The starting design is a 114-residue nanobody (VHH) directed against the YjcQ protein of Coriobacteriales. Its binding modes and the effects of its mutations all come from computation, and none has been measured. Residues are numbered sequentially along each chain, without an antibody numbering scheme.

Target: MAKNDMYVVMYRIIAYLYDCMKRGVEPEDAMWSSHAMGIPESYWTSIVEQLVSHGYITGVGIEEYFGGERMVSIFRPEVTMEGLAFAEENSMMGKARKFLQDAKAAIPFI

Starting nanobody: QVQLVETGGGLVQPGGSLRLSCTASGFSISYYPMTWYRQAPGKQRELVAVISNSGSRTNYTDSVRGRFTISRDNTKNMVYLQMNSLKPEDTAVYYCNVNRSGSWGQGTQVTVSS

In silico complex, binder last:
Amino acid sequence: MAKNDMYVVMYRIIAYLYDCMKRGVEPEDAMWSSHAMGIPESYWTSIVEQLVSHGYITGVGIEEYFGGERMVSIFRPEVTMEGLAFAEENSMMGKARKFLQDAKAAIPFI
Amino acid sequence: QVQLVETGGGLVQPGGSLRLSCTASGFSISYYPMTWYRQAPGKQRELVAVISNSGSRTNYTDSVRGRFTISRDNTKNMVYLQMNSLKPEDTAVYYCNVNRSGSWGQGTQVTVSS
């Protein structure tokens, strides 16, 4: 598994947003952006769209322009119960967590 | 309060150039895609250009592609539209917009005429 793996990025996003929720603070864009993840913005957009469409996060809009150009708008991003269950129970998310632990990532694990 | 103020419009001859500016206040543009729309008299407002929150992705309506360039400076909370090779059909009031918030600025008039 690599640091740009979709499940690694999803885990980092969910873990960060959930930590903000537990602490009662607004998430900072810079902490979970495509730049922070070290991935192209189009790939980051696809990942965020997956999280939104599956109901794993809320408070994020997916806007479509010119019949297909998808872009993210950020209002009040939060993790849902479904997103937490996905992070805890999905086998690929378990592998992503282990990858991040083995790499000693400085993140707030779930 | 979300506020968007458009400047830089004016009267220009065909083939000329203008640079529009949009100053945002009351929010950070860094979280949102930003757009330029235009509205000619008697017509519906139309989307002209869009730029992603980071600025790395842009798109344009076909009639302006290759002539107009949208850009942003998140540190100044500003959006720009560089308009080159202007044509009479580009005559309109130009508006910047965020997220279809339902809040429009005054716009800036662009008139392309001999």

The nanobody lies across the target's strands and reaches an adjoining helix. In CDR1, Tyr31 rests against target Asp29 and Ile74 and forms a backbone-to-backbone hydrogen bond with the latter. Tyr32 meets target Ser73 and Phe75, and Pro33 sits on the strand residues. Binder Thr35, Leu47, Val50 and Asn59 together cover target Tyr65 and Phe66. In CDR2, Ser52, Ser54 and Ser56 hydrogen bond to Glu41 of the target helix, while Arg57 bridges helix and strand. This design is the current lead until a mutant surpasses it.

The first mutant carries T35L in CDR1, and predicted binding is reduced. Leucine lies against target Tyr65 just as threonine does, and binder Asn99 even gains a hydrogen bond to that tyrosine. The contacts do not explain the decline, although the longer side chain may fit less comfortably.

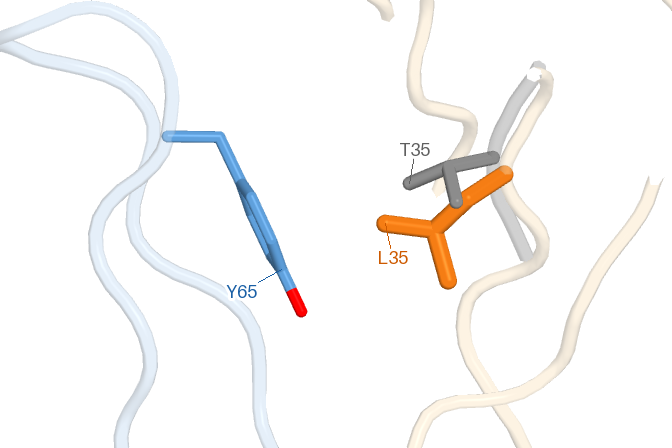
T35L beside target Tyr65, with the old side chain in gray, the new one in orange and target residues in blue. Here and below, any dashes link polar atoms that lie close in one sampled model; the discussion ignores those that don't recur across predictions.

Combining N53K in CDR2 with N99G in CDR3 is predicted to be strongly deleterious. Binder Asn53 only grazes target Asp29, Glu41, Val72 and Ile74, and Asn99 only grazes Glu63 and Phe75, yet the mutant has no reliable binding mode. A lysine near acidic residues might look attractive, but its effect cannot be separated from that of the flexible glycine.

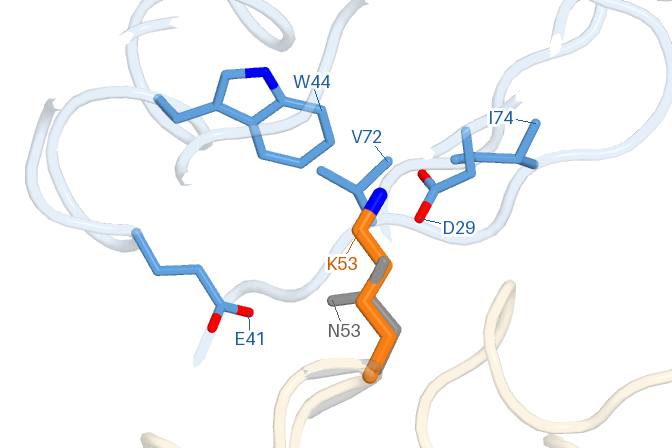
N53K, overlaid on the lead's pose, near target Asp29, Glu41, Trp44, Val72 and Ile74.

With P33T, predicted binding is sharply reduced. The proline ring in CDR1 nestles against target Tyr65, Met71, Val72 and Ser73, whereas the threonine mutant cannot be placed with confidence. Proline probably serves both as a compact nonpolar surface and as a restraint on the loop backbone, and threonine reproduces neither role well.

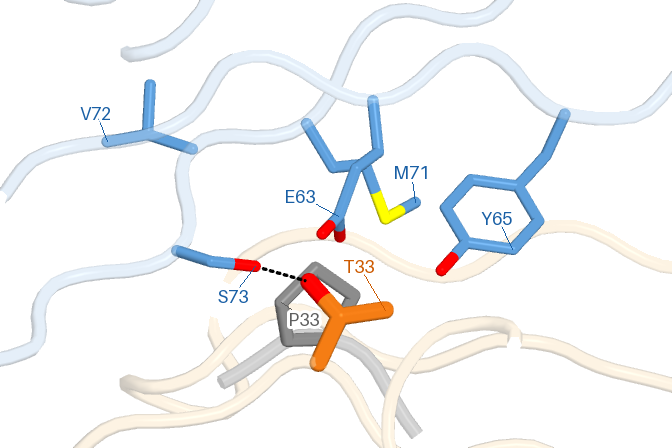
P33T among target Tyr65, Met71, Val72 and Ser73.

The chemically conservative V50L is also predicted to be highly deleterious. Val50 of CDR2 fits against a hydrophobic patch formed by target Tyr65, Phe66 and Met71, and with leucine no dependable complex emerges. Since both side chains are nonpolar, the likely problem is leucine's extra length and different branching.

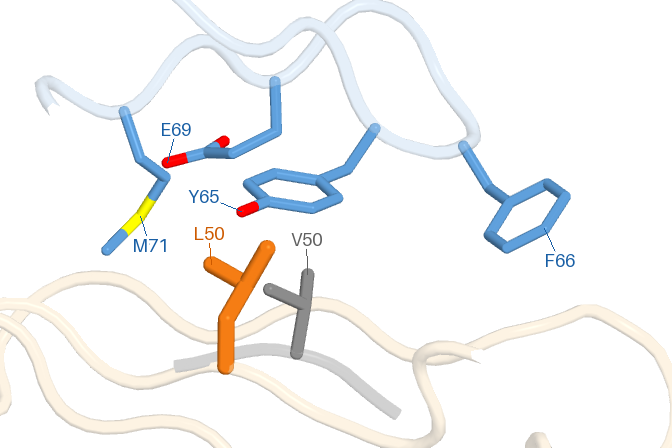
V50L facing target Tyr65, Phe66 and Met71.

Truncation in CDR2 by R57A greatly reduces predicted binding. Arg57 lies along target Glu41 and Met71, forms a salt bridge with Glu69, and hydrogen bonds to Thr45 and the backbone of Arg70. Alanine has neither the reach nor the charge for this network, which presumably explains why the mutant finds no convincing pose.

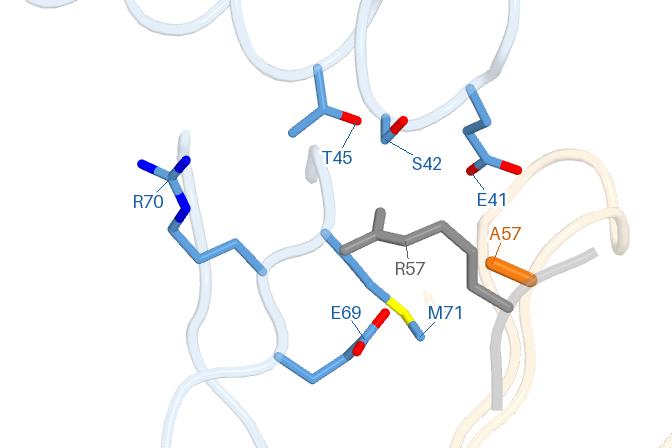
R57A with target Glu41, Thr45, Glu69, Arg70 and Met71.

The next mutant pairs R57S with N99E, and predicted binding is again much reduced. No trustworthy complex is obtained. Serine is polar but too short to span the target's helix and strand as arginine does, and the new glutamate may be repelled by target Glu63. Losing the arginine could be enough, given R57A, although the pair does not isolate it.

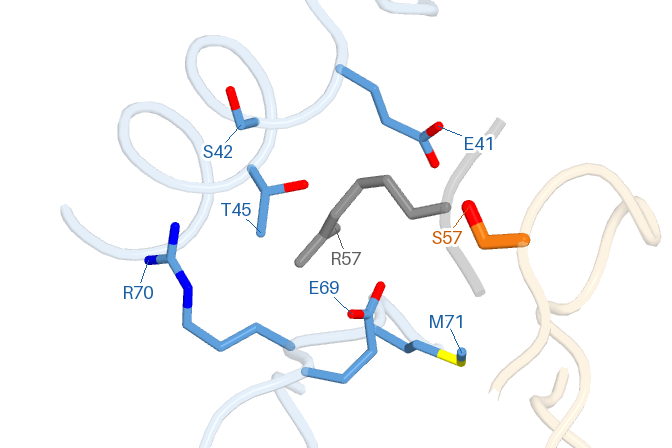
R57S with target Glu41, Thr45, Glu69, Arg70 and Met71.

S30A, in CDR1, is predicted to be deleterious. Serine and alanine alike make only glancing contact with target Asp29, and the differences appear elsewhere. Binder Asn53 gains a hydrogen bond to Asp29, but Ser54 loses its bond to target Glu41 and Arg57 comes away from target Met71. Removing a peripheral hydroxyl may therefore shift how the neighboring loop sits.

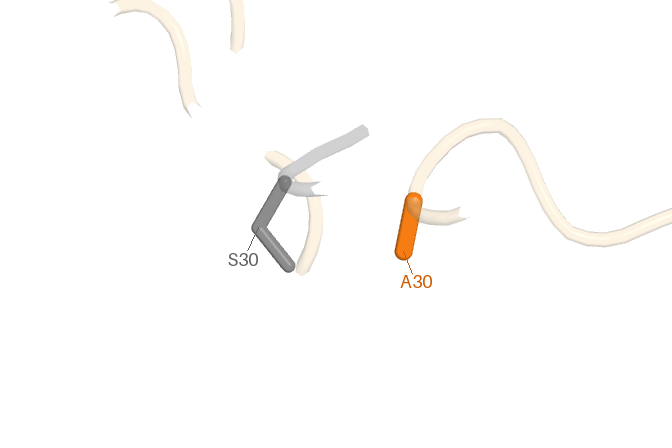
S30A on the nanobody, with no target residue near enough to be drawn.

When I51V in CDR2 is combined with R100Y in CDR3, predicted binding is improved. Position 51 only brushes target Met71 with either side chain. Arg100 has no consistent partner, but Tyr100 settles against target Phe75, a loop residue whose ring suits an aromatic neighbor. That contact is a plausible source of the gain, though neither substitution is tested alone. Both are carried forward in the current lead.

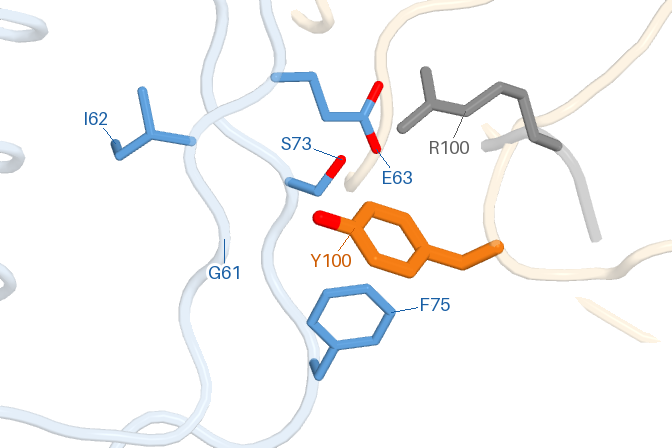
R100Y near target Glu63, Ser73 and Phe75, with the earlier nanobody overlaid on the mutant's pose.

Introducing Y31E into CDR1 reduces predicted binding severely. Tyr31 lies against target Asp29 and Ile74, whereas Glu31 retains only a faint contact with target Phe75. The backbone hydrogen bond to Ile74 disappears, as does the contact that binder Asn99 makes with target Glu63 in the lead. Repulsion from Asp29 and loss of the ring probably dislodge the loop, showing how a backbone bond can depend on a side chain.

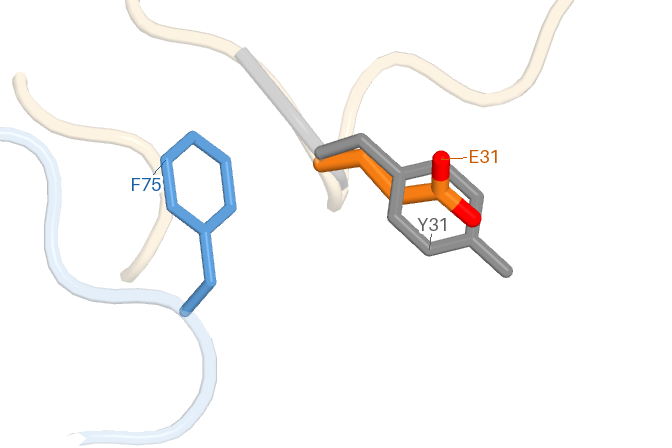
Y31E and target Phe75, with the lead overlaid on the mutant's pose.

The CDR2 pair V50P and S52V is predicted to be very deleterious, and the mutant's position on the target is left uncertain. Proline removes a backbone NH and may distort the strand that presents position 50 to the hydrophobic patch. Ser52 touches target Met71 and hydrogen bonds to Glu41, a bond that valine's side chain cannot make. Either change could be responsible.

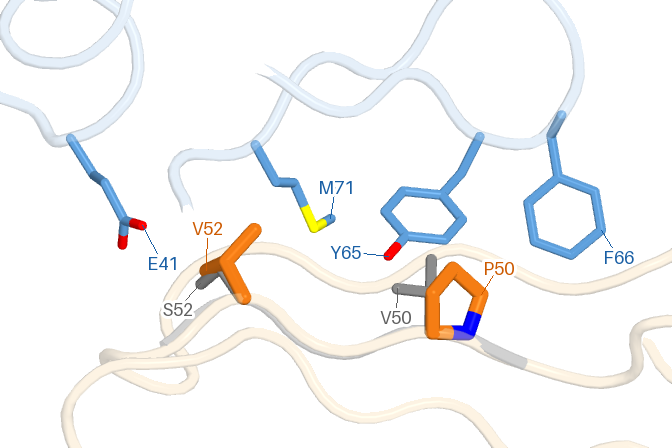
V50P and S52V, overlaid on the lead's pose, beside target Glu41, Tyr65, Phe66 and Met71.

N53Y, in the same loop, improves predicted binding. Where asparagine merely skims target Glu41, Val72 and Ile74, tyrosine lies firmly against Glu41, Trp44 and Ile74. The larger ring appears to fill unused space between helix and strand, with the tryptophan providing an aromatic partner. N53Y joins I51V and R100Y in the current lead.

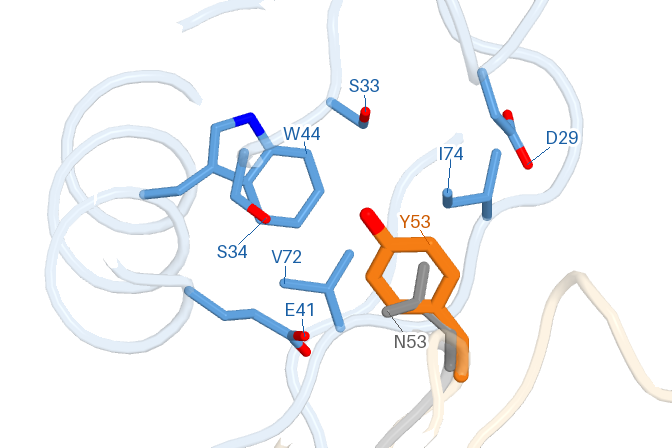
N53Y among target Glu41, Trp44, Val72 and Ile74.

For T35Y together with S52Y, predicted binding is greatly reduced. Binder Thr35 already touches target Tyr65, and Ser52 already meets Glu41 and Met71. With tyrosines at both positions, no credible pose is found. Bulky rings probably crowd sites that small residues fill adequately, though the share of each is unknown.

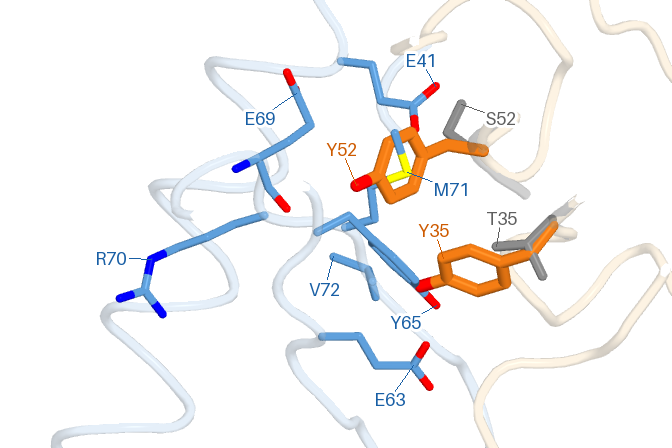
T35Y and S52Y, overlaid on the lead's pose, near target Glu41, Tyr65 and Met71.

N99G on its own is predicted to be strongly deleterious. In the current lead, Asn99 of CDR3 rests against target Glu63, and the glycine mutant has no well-defined binding mode. Besides deleting that contact, glycine may loosen the short loop that carries Tyr100. This substitution could thus account for the earlier result with N53K and N99G, leaving the lysine's effect unresolved.

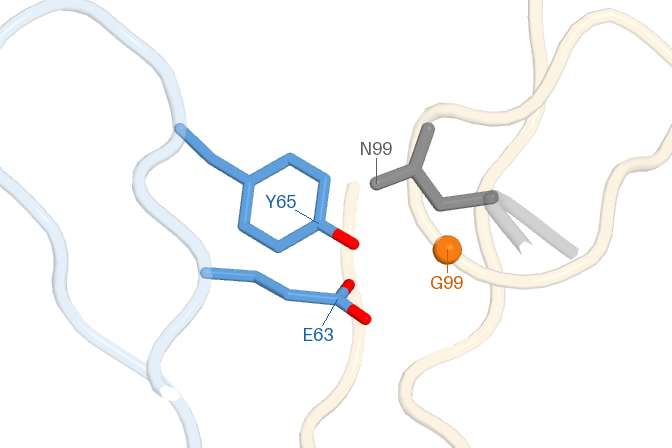
N99G, overlaid on the lead's pose, near target Glu63 and Tyr65.

The CDR1 substitution Y31H is predicted to be beneficial. Histidine preserves both the packing and the backbone hydrogen bond that tyrosine makes with target Ile74. It also lies against target Asp29 and hydrogen bonds to it, which evidently outweighs binder Tyr53 losing touch with Ile74. Unlike glutamate, imidazole offers a flat ring and a hydrogen bond donor to this acidic neighbor. His31 is retained in the current lead.

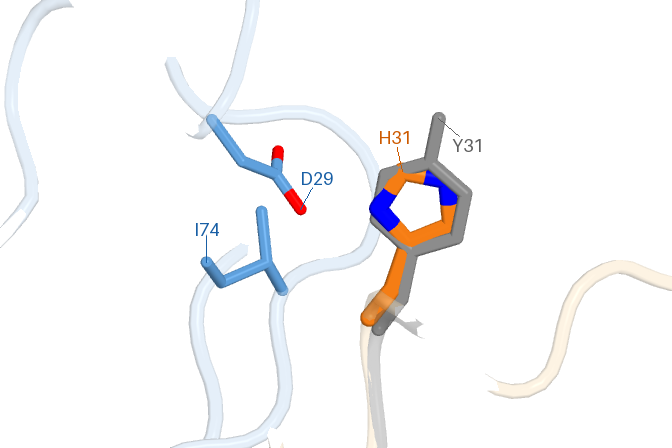
Y31H beside target Asp29 and Ile74.

Predicted binding is much reduced when P33L accompanies Y100R. The mutant, which cannot be docked reliably, gives up both the proline on the target's strands and the tyrosine on target Phe75. Because the starting design accommodates Arg100, while P33T alone is damaging, loss of the proline is the likelier main cause.

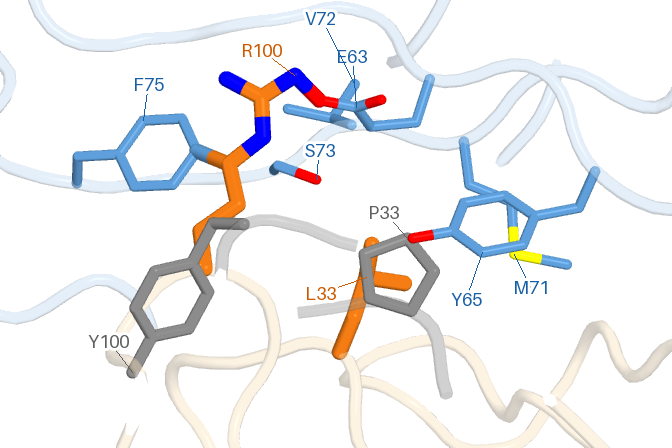
P33L and Y100R with target Tyr65, Met71, Val72, Ser73 and Phe75.

Two charged substitutions, S52R and Y100D, are together predicted to be highly deleterious. No convincing complex forms. Arginine could in principle pair with target Glu41, but may be too large for the space that serine occupies between Glu41 and Met71. Aspartate, meanwhile, is a poor replacement for a ring against target Phe75. The two effects cannot be disentangled.

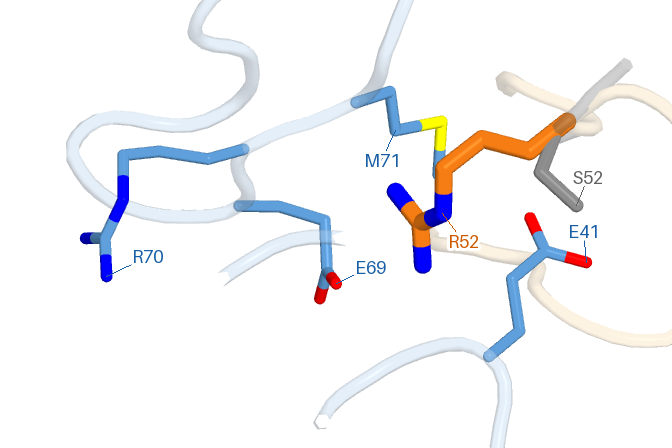
S52R, overlaid on the lead's pose, near target Glu41, Glu69, Arg70 and Met71.

V50Y sharply reduces predicted binding. Although target Tyr65 and Phe66 might seem to invite another aromatic ring, valine's fit against them and Met71 gives way to an unresolved pose. Taken with V50L, this suggests that the patch has little room for anything larger than valine.

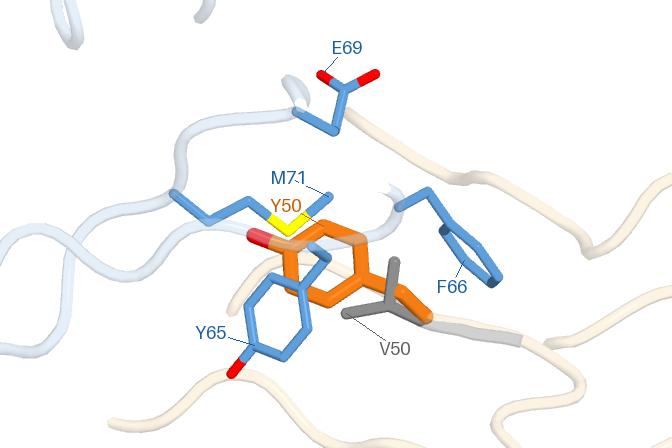
V50Y, overlaid on the lead's pose, facing target Tyr65, Phe66 and Met71.

With S56Y in CDR2, predicted binding is essentially unchanged. Serine's hydrogen bond to target Glu41 is exchanged for ring packing on the same residue. Binder Tyr53 regains target Ile74 but leaves Glu41, and His31 no longer packs against target Asp29. The gains and losses appear to cancel, and the current lead keeps Ser56.

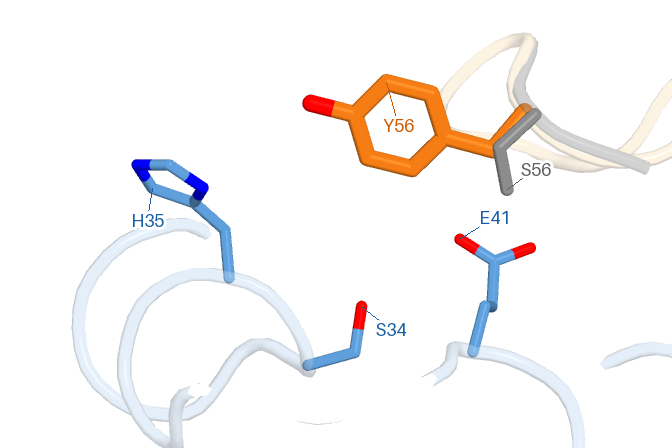
S56Y near target Ser34, His35 and Glu41.

The best design overall carries Y31H, I51V, N53Y and R100Y. Its interface is modelled with confidence, and its predicted binding is greatly improved over that of the starting nanobody.

Final nanobody: QVQLVETGGGLVQPGGSLRLSCTASGFSISHYPMTWYRQAPGKQRELVAVVSYSGSRTNYTDSVRGRFTISRDNTKNMVYLQMNSLKPEDTAVYYCNVNYSGSWGQGTQVTVSS

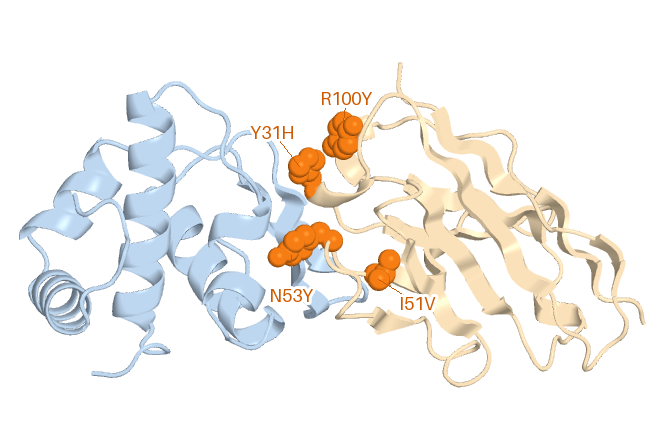
The final complex, with the target in pale blue, the nanobody in pale orange and the side chains that differ from the start as orange spheres.

For this target, the predictions favor a compact, closely fitting center. Binder Pro33 and Val50, supported by Thr35 and Leu47, cover the surface formed by target Tyr65, Phe66 and Met71. Beside them, the acidic residues call for polar partners: the long, positively charged Arg57 for target Glu69 and Thr45, and small hydroxyl side chains at positions 52 and 54 for target Glu41, although neither serine is replaced on its own. Position 56 accepts serine or tyrosine. Asn99, against target Glu63, and the peripheral Ser30 are also worth keeping.

The predicted gains come from rings around this center: histidine at position 31 to bond with target Asp29 while holding Ile74, tyrosine at 53 against target Trp44 and Glu41, and probably tyrosine at 100 against target Phe75, which is favored in combination with Val51. The predictions argue against enlarging positions 35 and 50, replacing Pro33, shortening Arg57, putting glycine at 99 or placing a negative charge at 31.